# Reshaping a minibinder for ComA, side chain by side chain

ComA is the response regulator of a two-component system that controls genetic competence in Bacillus and its relatives.

Target sequence: MIRILIVDDHIAVALGTKLILEKEKDFQVIALNSGKATLALLKEKKFDIFMFDLKMPEMNGHDLAKKVIELNPEAKIIIYTGYEIEPYFNSLFDSGVLGFISKTDSEEQIIKIIRSLLTNDVIIPINLLKQLREVDNRFQLEKRSANPLNAKEMNILEQVALGKTNIEIADLLFQSTRTVEYQLTNIFKKLNVESRKKALERAKELNIISIIE

Starting minibinder, 68 residues: MSYFENMLKNGLTLDDLRELAAIVTREIRRGEVTGEMSPEQLETLKEELELTVAEIRRQEAEERRRNQ

Predicted structure:
């Protein structure tokens, strides 16, 4: 029996998904509606696959995934969401998530992704795979001796260059708005600037962000 | 069509839909009694129950037409 845990604060979606998945004779599915309930249950039960909704109150799927991986580095975690995954993909991947399901995917595709991950294979859409090259580019830029910013700080500044607000950046990075404000203050200090506009100008001068016209 | 509506129409049998409706009804009652759900969560769950019941009625009507 393959043990699957679904966590989605929209419990009817979780229960409906459970009913769909349990048509596979070797699947045994539990559905929960919170990260707290999940962490409590993991003290007593083990699972082969975790499926987390991305956006949940109090503890989102990214934070839940990080906590589960801390408990079990071999945990096989799928983010299962109705939101576009592309803006969140790099942060989710960096946290150890290797399964990505859109709630618009067919039942057959969902099962295919689950079974692939059970055999340590990952199915990643081509557009998400291209985003991994962007992560590697930031790592190479971080290694440059003239660059005062790390890869995370460069990513934040690139979101600023795309016109994202602090609230939007916080959402994309799974952080509070206050944390993003603090990080931007530190970036401005490292670049010796006082504003978002000057930070972008300085970053262009240093050639340390990848989003230029 | 929302993901939930698509799941109801294409992913679940009539028996599955009846089971889902029963389970969701119990969750609504539990949430109302315990206060563990926000009013927004309860409203969403009640809307999802309505969609589930509507799909059950649609499929029951189709079944009656086939059996005539």

The site centers on a largely hydrophobic ComA helix carrying Ile11, Ala12, Val13, Leu15, Gly16 and Ile20, with Lys23, Tyr80 and Lys103 nearby. The binder meets it with three helices.

All structures and binding outcomes here are computed, not measured. Each variant is built on the running best, initially the starting design, and compared with it. Mutations always refer to the binder.

## 1. E48F

Glu48, in the binder's third helix, rests against ComA's Ala12. Does E48F outperform the starting design?

No, it is predicted to underperform badly and is dropped. No reliable bound structure emerges, so we can only infer that a rigid aromatic ring is too bulky here.

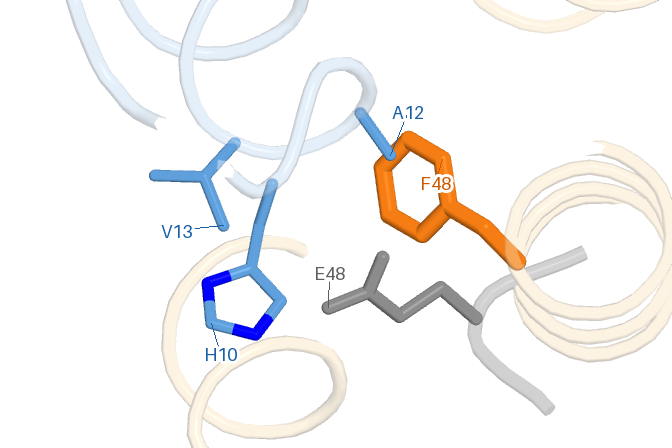
E48F near ComA's His10, Ala12 and Val13, with the old side chain in gray, the new one in orange and target residues in blue. Throughout, dashed lines are the polar contacts of just the one model drawn; the discussion ignores those that don't recur across predictions.

## 2. L12I + L20G + L45K

These leucines all lie against ComA: loop residue Leu12 on Ile20, Leu20 (second helix) on Leu15 and Gly16, and Leu45 (third helix) on Ile11. Does changing them reduce affinity?

Yes, predicted affinity falls steeply, and the starting design stays. The binder's placement becomes uncertain. Glycine removes a side chain and can weaken a helix, while lysine brings charge to a greasy contact, but no single mutation can be blamed.

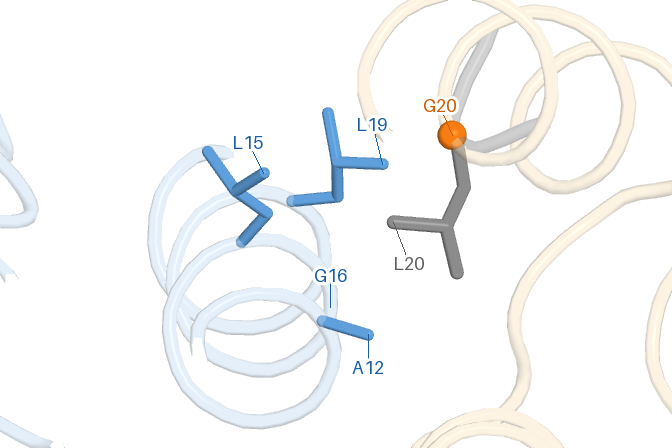
L20G, overlaid on the earlier pose, near ComA's Ala12, Leu15, Gly16 and Leu19.

## 3. E27W

Glu27, in the binder's second helix, has no lasting contact with the target. What is the verdict on E27W?

Highly beneficial, by prediction, and it becomes the running best. Trp27 lies across ComA's Ile11, Leu15 and Asn33, while the binder's Met7 trades target Ile20 for Val13. The broad indole ring probably helps by burying hydrophobic surface that glutamate leaves uncovered.

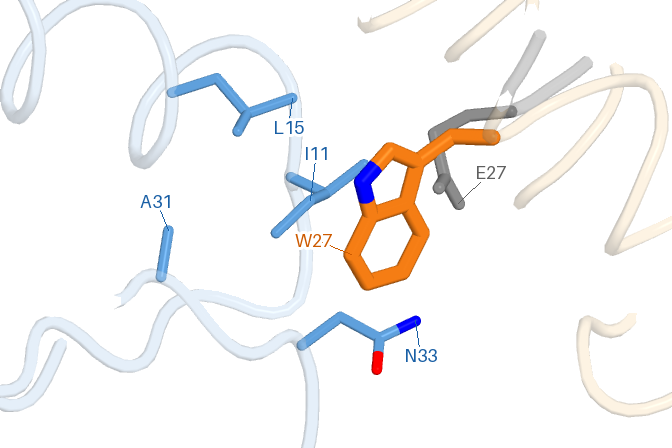
E27W with ComA's Ile11, Leu15, Ala31 and Asn33.

## 4. I23E

Ile23, also in the binder's second helix, leans on ComA's Leu15. True or false: I23E would cost some binding.

False; it gains predicted binding and is carried forward. Glu23 still touches Leu15, and the binder's Tyr3 adds a hydrogen bond to the backbone of target Lys103. Glutamate may offer its carbon stem for packing while its charge faces water, though the contacts don't fully explain the gain.

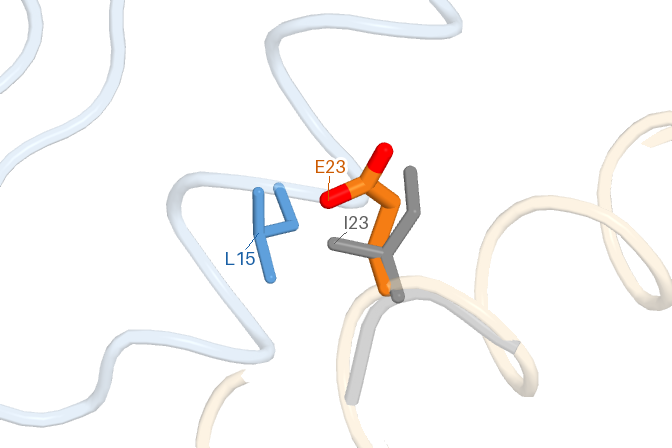
I23E beside ComA's Leu15.

## 5. Q41R

Gln41, in the binder's third helix, only grazes ComA's Asp9 and Pro57. Will the target be bound less tightly after Q41R?

Yes, much less tightly in the model, so Gln41 stays. Arg41 finds no consistent partner on the target, and the contacts leave so large a loss unexplained.

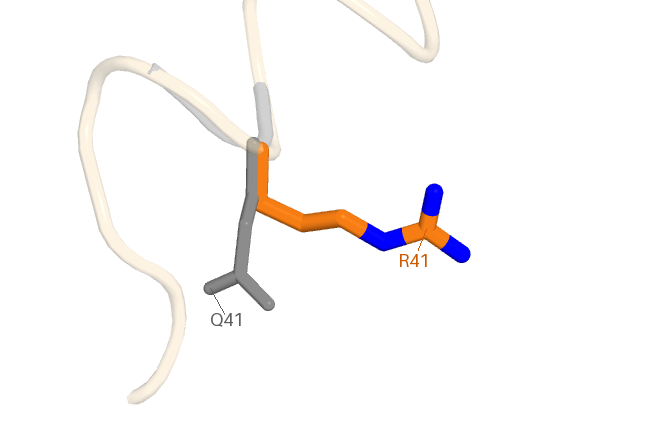
Q41R, with the old binder overlaid on the new pose and no target residue close enough to draw.

## 6. L12F + D16I + L45F

The binder's Leu12 touches ComA's Ile20, Asp16 forms a salt bridge with Lys23, and Leu45 meets Ile11 and Ala12. If you were ordering this variant, should you expect better or worse binding?

Far worse, says the prediction, and it is set aside. The binder shifts: Phe12 covers target Val13, Gly16 and Ile20, Ile16 moves to Ile20, and Phe45 meets Ala12 and Leu15. The binder's Asn6 picks up target His10, but Tyr3 loses Val13 and Lys103. The larger rings may push the binder out of register, though the mutations' effects can't be separated.

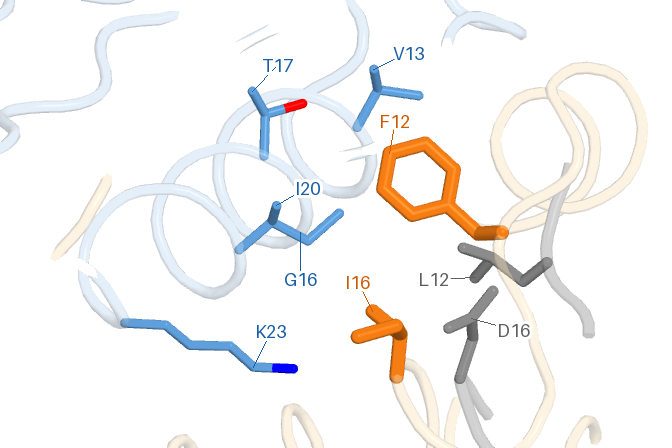
L12F + D16I near ComA's Val13, Gly16, Thr17, Ile20 and Lys23, with the old binder overlaid on the new pose.

## 7. D16L

Asp16, in the binder's second helix, pairs with ComA's Lys23. Does D16L outperform the running best?

No, they are predicted to perform alike, and Asp16 is kept. Leu16 nestles against target Leu19 and Lys23. The backbone of the binder's Gly11 gains a hydrogen bond to Lys23, while Tyr3 loses its bond to Lys103. The new contacts seem to offset the lost ones, making the salt bridge replaceable.

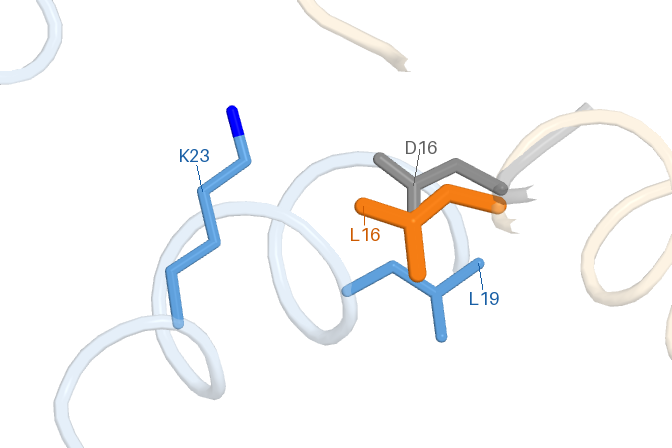
D16L with ComA's Leu19 and Lys23.

## 8. G11R + V24I + E48D

Gly11, ending the binder's first helix, just brushes ComA's Ile20, while Val24 and Glu48 both touch Ala12. Does this trio reduce affinity?

No, it raises predicted affinity and becomes the running best. Arg11 lies along target Ile20, hydrogen-bonds to the backbones of Lys103 and Asp105, and forms a salt bridge with Glu107. Ile24 and Asp48 stay on Ala12, and Asp48 adds a hydrogen bond to His10. The binder's Leu20 lets go of Gly16, and Leu45 of Ala12.

Arginine's long stem and charged tip suit a spot where hydrophobic surface meets polar groups. It is a plausible contributor, but the credit belongs to the set.

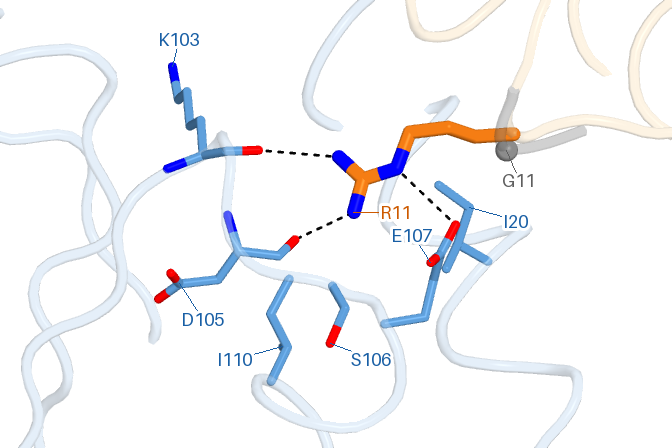
G11R with ComA's Ile20, Lys103, Asp105, Ser106, Glu107 and Ile110.

## 9. F4L

Phe4, in the binder's first helix, covers ComA's His10, Ala12 and Val13. How does F4L fare?

It is neutral in the prediction, so Phe4 remains. Leucine reaches the same residues, suggesting that hydrophobic bulk serves here with or without a ring.

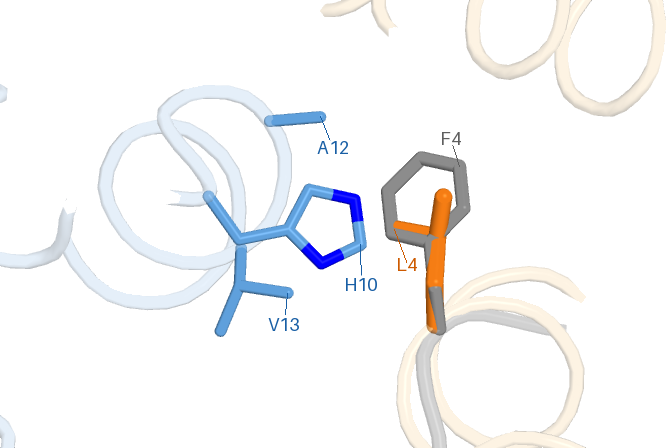
F4L with ComA's His10, Ala12 and Val13.

## 10. D48N

The binder's Asp48 touches ComA's Ala12 and hydrogen-bonds to His10. True or false: D48N would give up some binding.

False; predicted binding is retained, though without a gain Asp48 stays. Asn48 keeps only the Ala12 contact, and the binder's Leu20 regains target Gly16. Neither the negative charge nor the His10 bond appears essential.

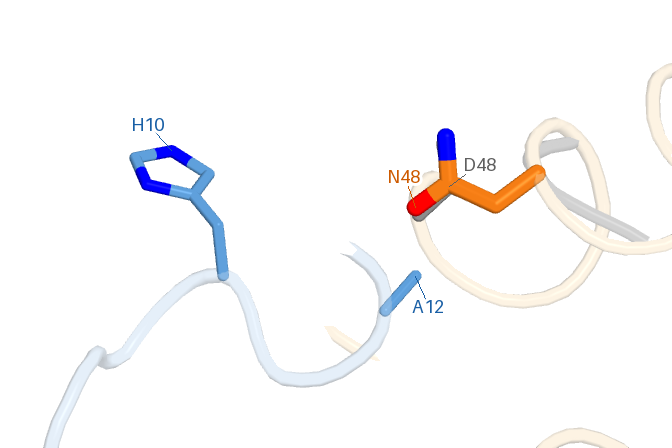
D48N beside ComA's His10 and Ala12.

## 11. L45I

The binder's Leu45 sits against ComA's Ile11. Will L45I loosen the hold on the target?

No, the modelled hold is about equally tight, and Leu45 is kept. Ile45 makes the same contact, and the binder's Leu20 again reaches target Gly16. At this size, the branching of the side chain seems to matter little.

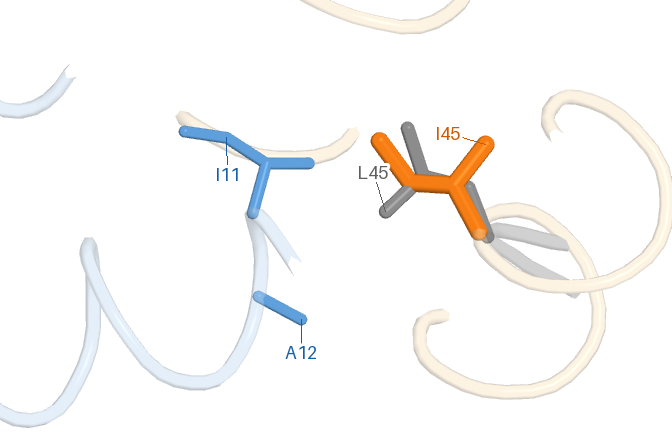
L45I near ComA's Ile11 and Ala12.

## 12. F4Y

Back to the binder's Phe4, over ComA's His10, Ala12 and Val13. Would F4Y be a better or worse one to order?

Neither; predicted binding is about the same, and nothing changes hands. Tyr4 keeps Ala12 and Val13 but leaves His10, while the binder's Leu20 recovers target Gly16. Covering Ala12 and Val13, as all three side chains do, is probably this position's main job.

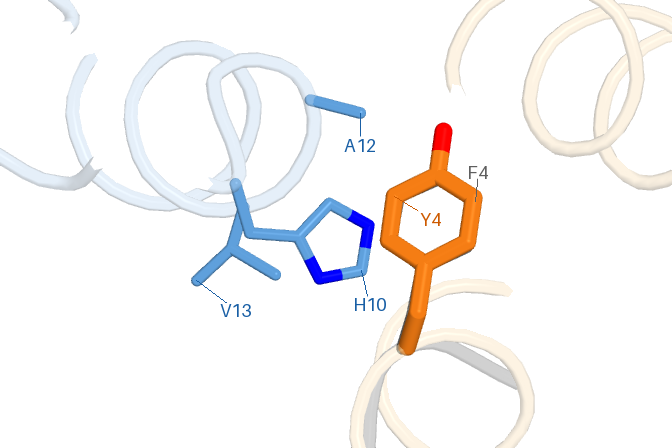
F4Y with ComA's His10, Ala12 and Val13.

## 13. L12D + E19D + E23Q

The binder's Leu12, Glu19 and Glu23 rest on ComA's Ile20, Leu19 and Leu15, respectively. Does this variant outperform the running best?

No, it falls far short in predicted binding and is discarded. There is no dependable pose to inspect. A charge against target Ile20 is a reasonable suspect, but Asp19 also has less reach and less helical tendency than glutamate, and Gln23 may contribute too.

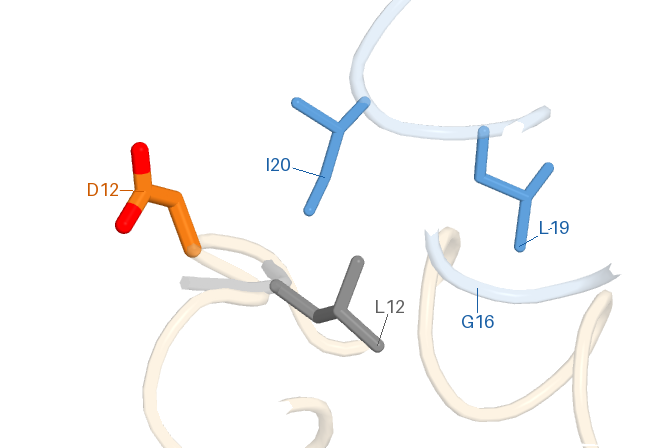
L12D, overlaid on the earlier pose, near ComA's Gly16, Leu19 and Ile20.

## 14. M7S + T13Q + W27I

The binder's Met7 now spans ComA's Val13, Gly16 and Ile20, Thr13 skims Lys23, and Trp27 covers Ile11, Leu15 and Asn33. Do these mutations reduce affinity?

Yes, computed affinity drops sharply, and none is adopted. Ser7 and Gln13 make no stable contact, and Ile27 hardly reaches Ile11 and Leu15. The binder's Leu8 moves onto target Val13 and Gly16, while Ile24 loses Ala12. Shrinking two large hydrophobic side chains likely leaves gaps, though their shares of the loss are unknown.

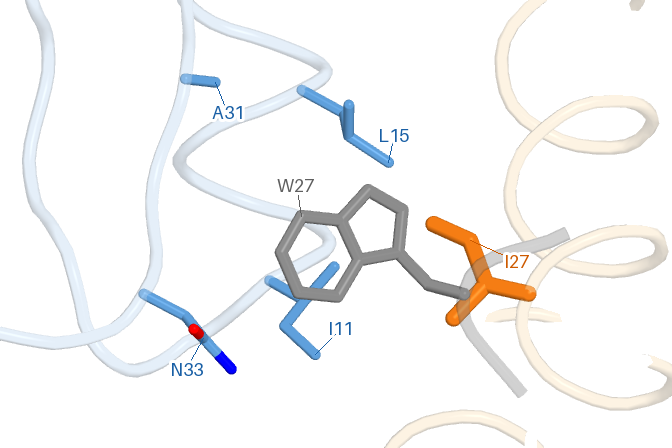
W27I with ComA's Ile11, Leu15, Ala31 and Asn33.

## 15. Y3G + F4Y + L20H

The binder's Tyr3 presses on ComA's Val13 and Lys103, hydrogen-bonding to Tyr80 and the Lys103 backbone. Phe4 covers His10, Ala12 and Val13, and Leu20 meets Leu15. What is the verdict?

Strongly detrimental, by prediction, so the running best stands. The model cannot place the binder with confidence. Since F4Y alone is neutral, suspicion falls on removing the Tyr3 side chain, setting a polar histidine against target Leu15, or both.

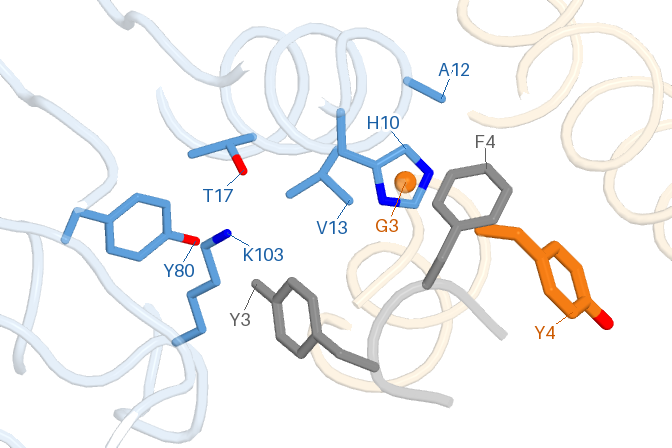
Y3G + F4Y, overlaid on the earlier pose, near ComA's His10, Ala12, Val13, Thr17, Tyr80 and Lys103.

## 16. E19L

Glu19, in the binder's second helix, lies against ComA's Leu19. True or false: E19L would cost binding.

False; predicted binding holds about level, and Glu19 stays. Leucine touches the same target residue, so glutamate's carbon stem may already supply the useful packing.

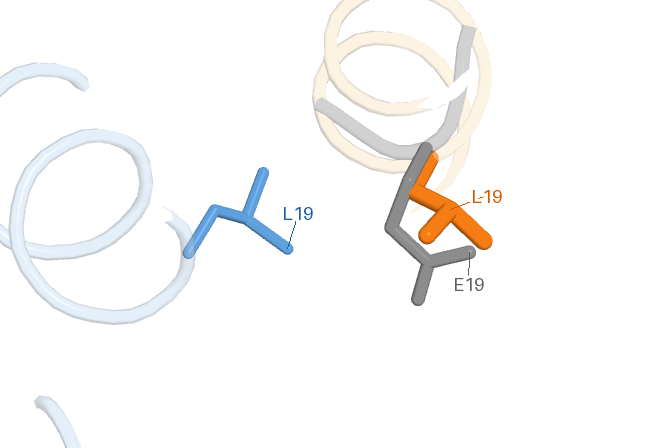
E19L beside ComA's Leu19.

## What ComA wants from a binder

The best design overall is variant 8, carrying G11R + I23E + V24I + E27W + E48D. It has a confidently modelled interface and is predicted to bind far better than the start.

Final sequence: MSYFENMLKNRLTLDDLRELAAEITRWIRRGEVTGEMSPEQLETLKEDLELTVAEIRRQEAEERRRNQ

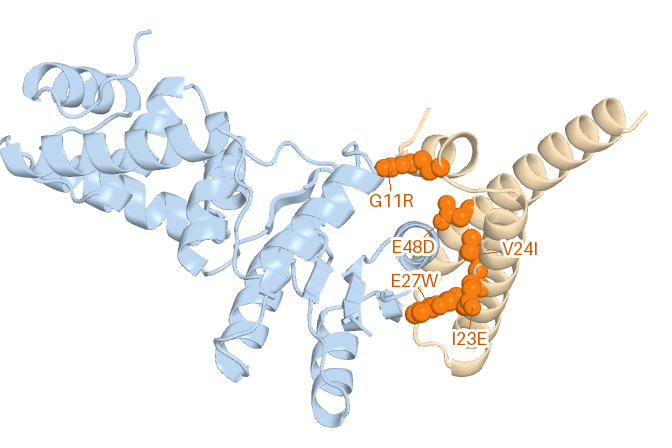
The final complex, with ComA in pale blue, the binder in pale orange and side chains that differ from the start as orange spheres.

The predictions favor hydrophobic cover along ComA's helix. The clearest case is tryptophan at binder position 27, over target Ile11, Leu15 and Asn33. The binder's Met7, Leu12, Leu20 and Ile24 continue that cover, though they were only changed in combinations. Position 4 accepts phenylalanine, leucine or tyrosine, and position 45 leucine or isoleucine.

Around this core, the favored design uses side chains that both pack and make polar bonds: Tyr3 toward ComA's Tyr80 and Lys103, and Arg11 toward Lys103, Asp105 and Glu107. Glutamate is preferred to isoleucine at binder position 23, and aspartate or asparagine suits 48. Leucine brings no predicted gain at 16 or 19.

The predictions argue against phenylalanine at 48 and arginine at 41. They also disfavor combinations that shrink the binder's main packing residues, put polar groups in place of its interface leucines, or crowd positions 12 and 45 with aromatic rings.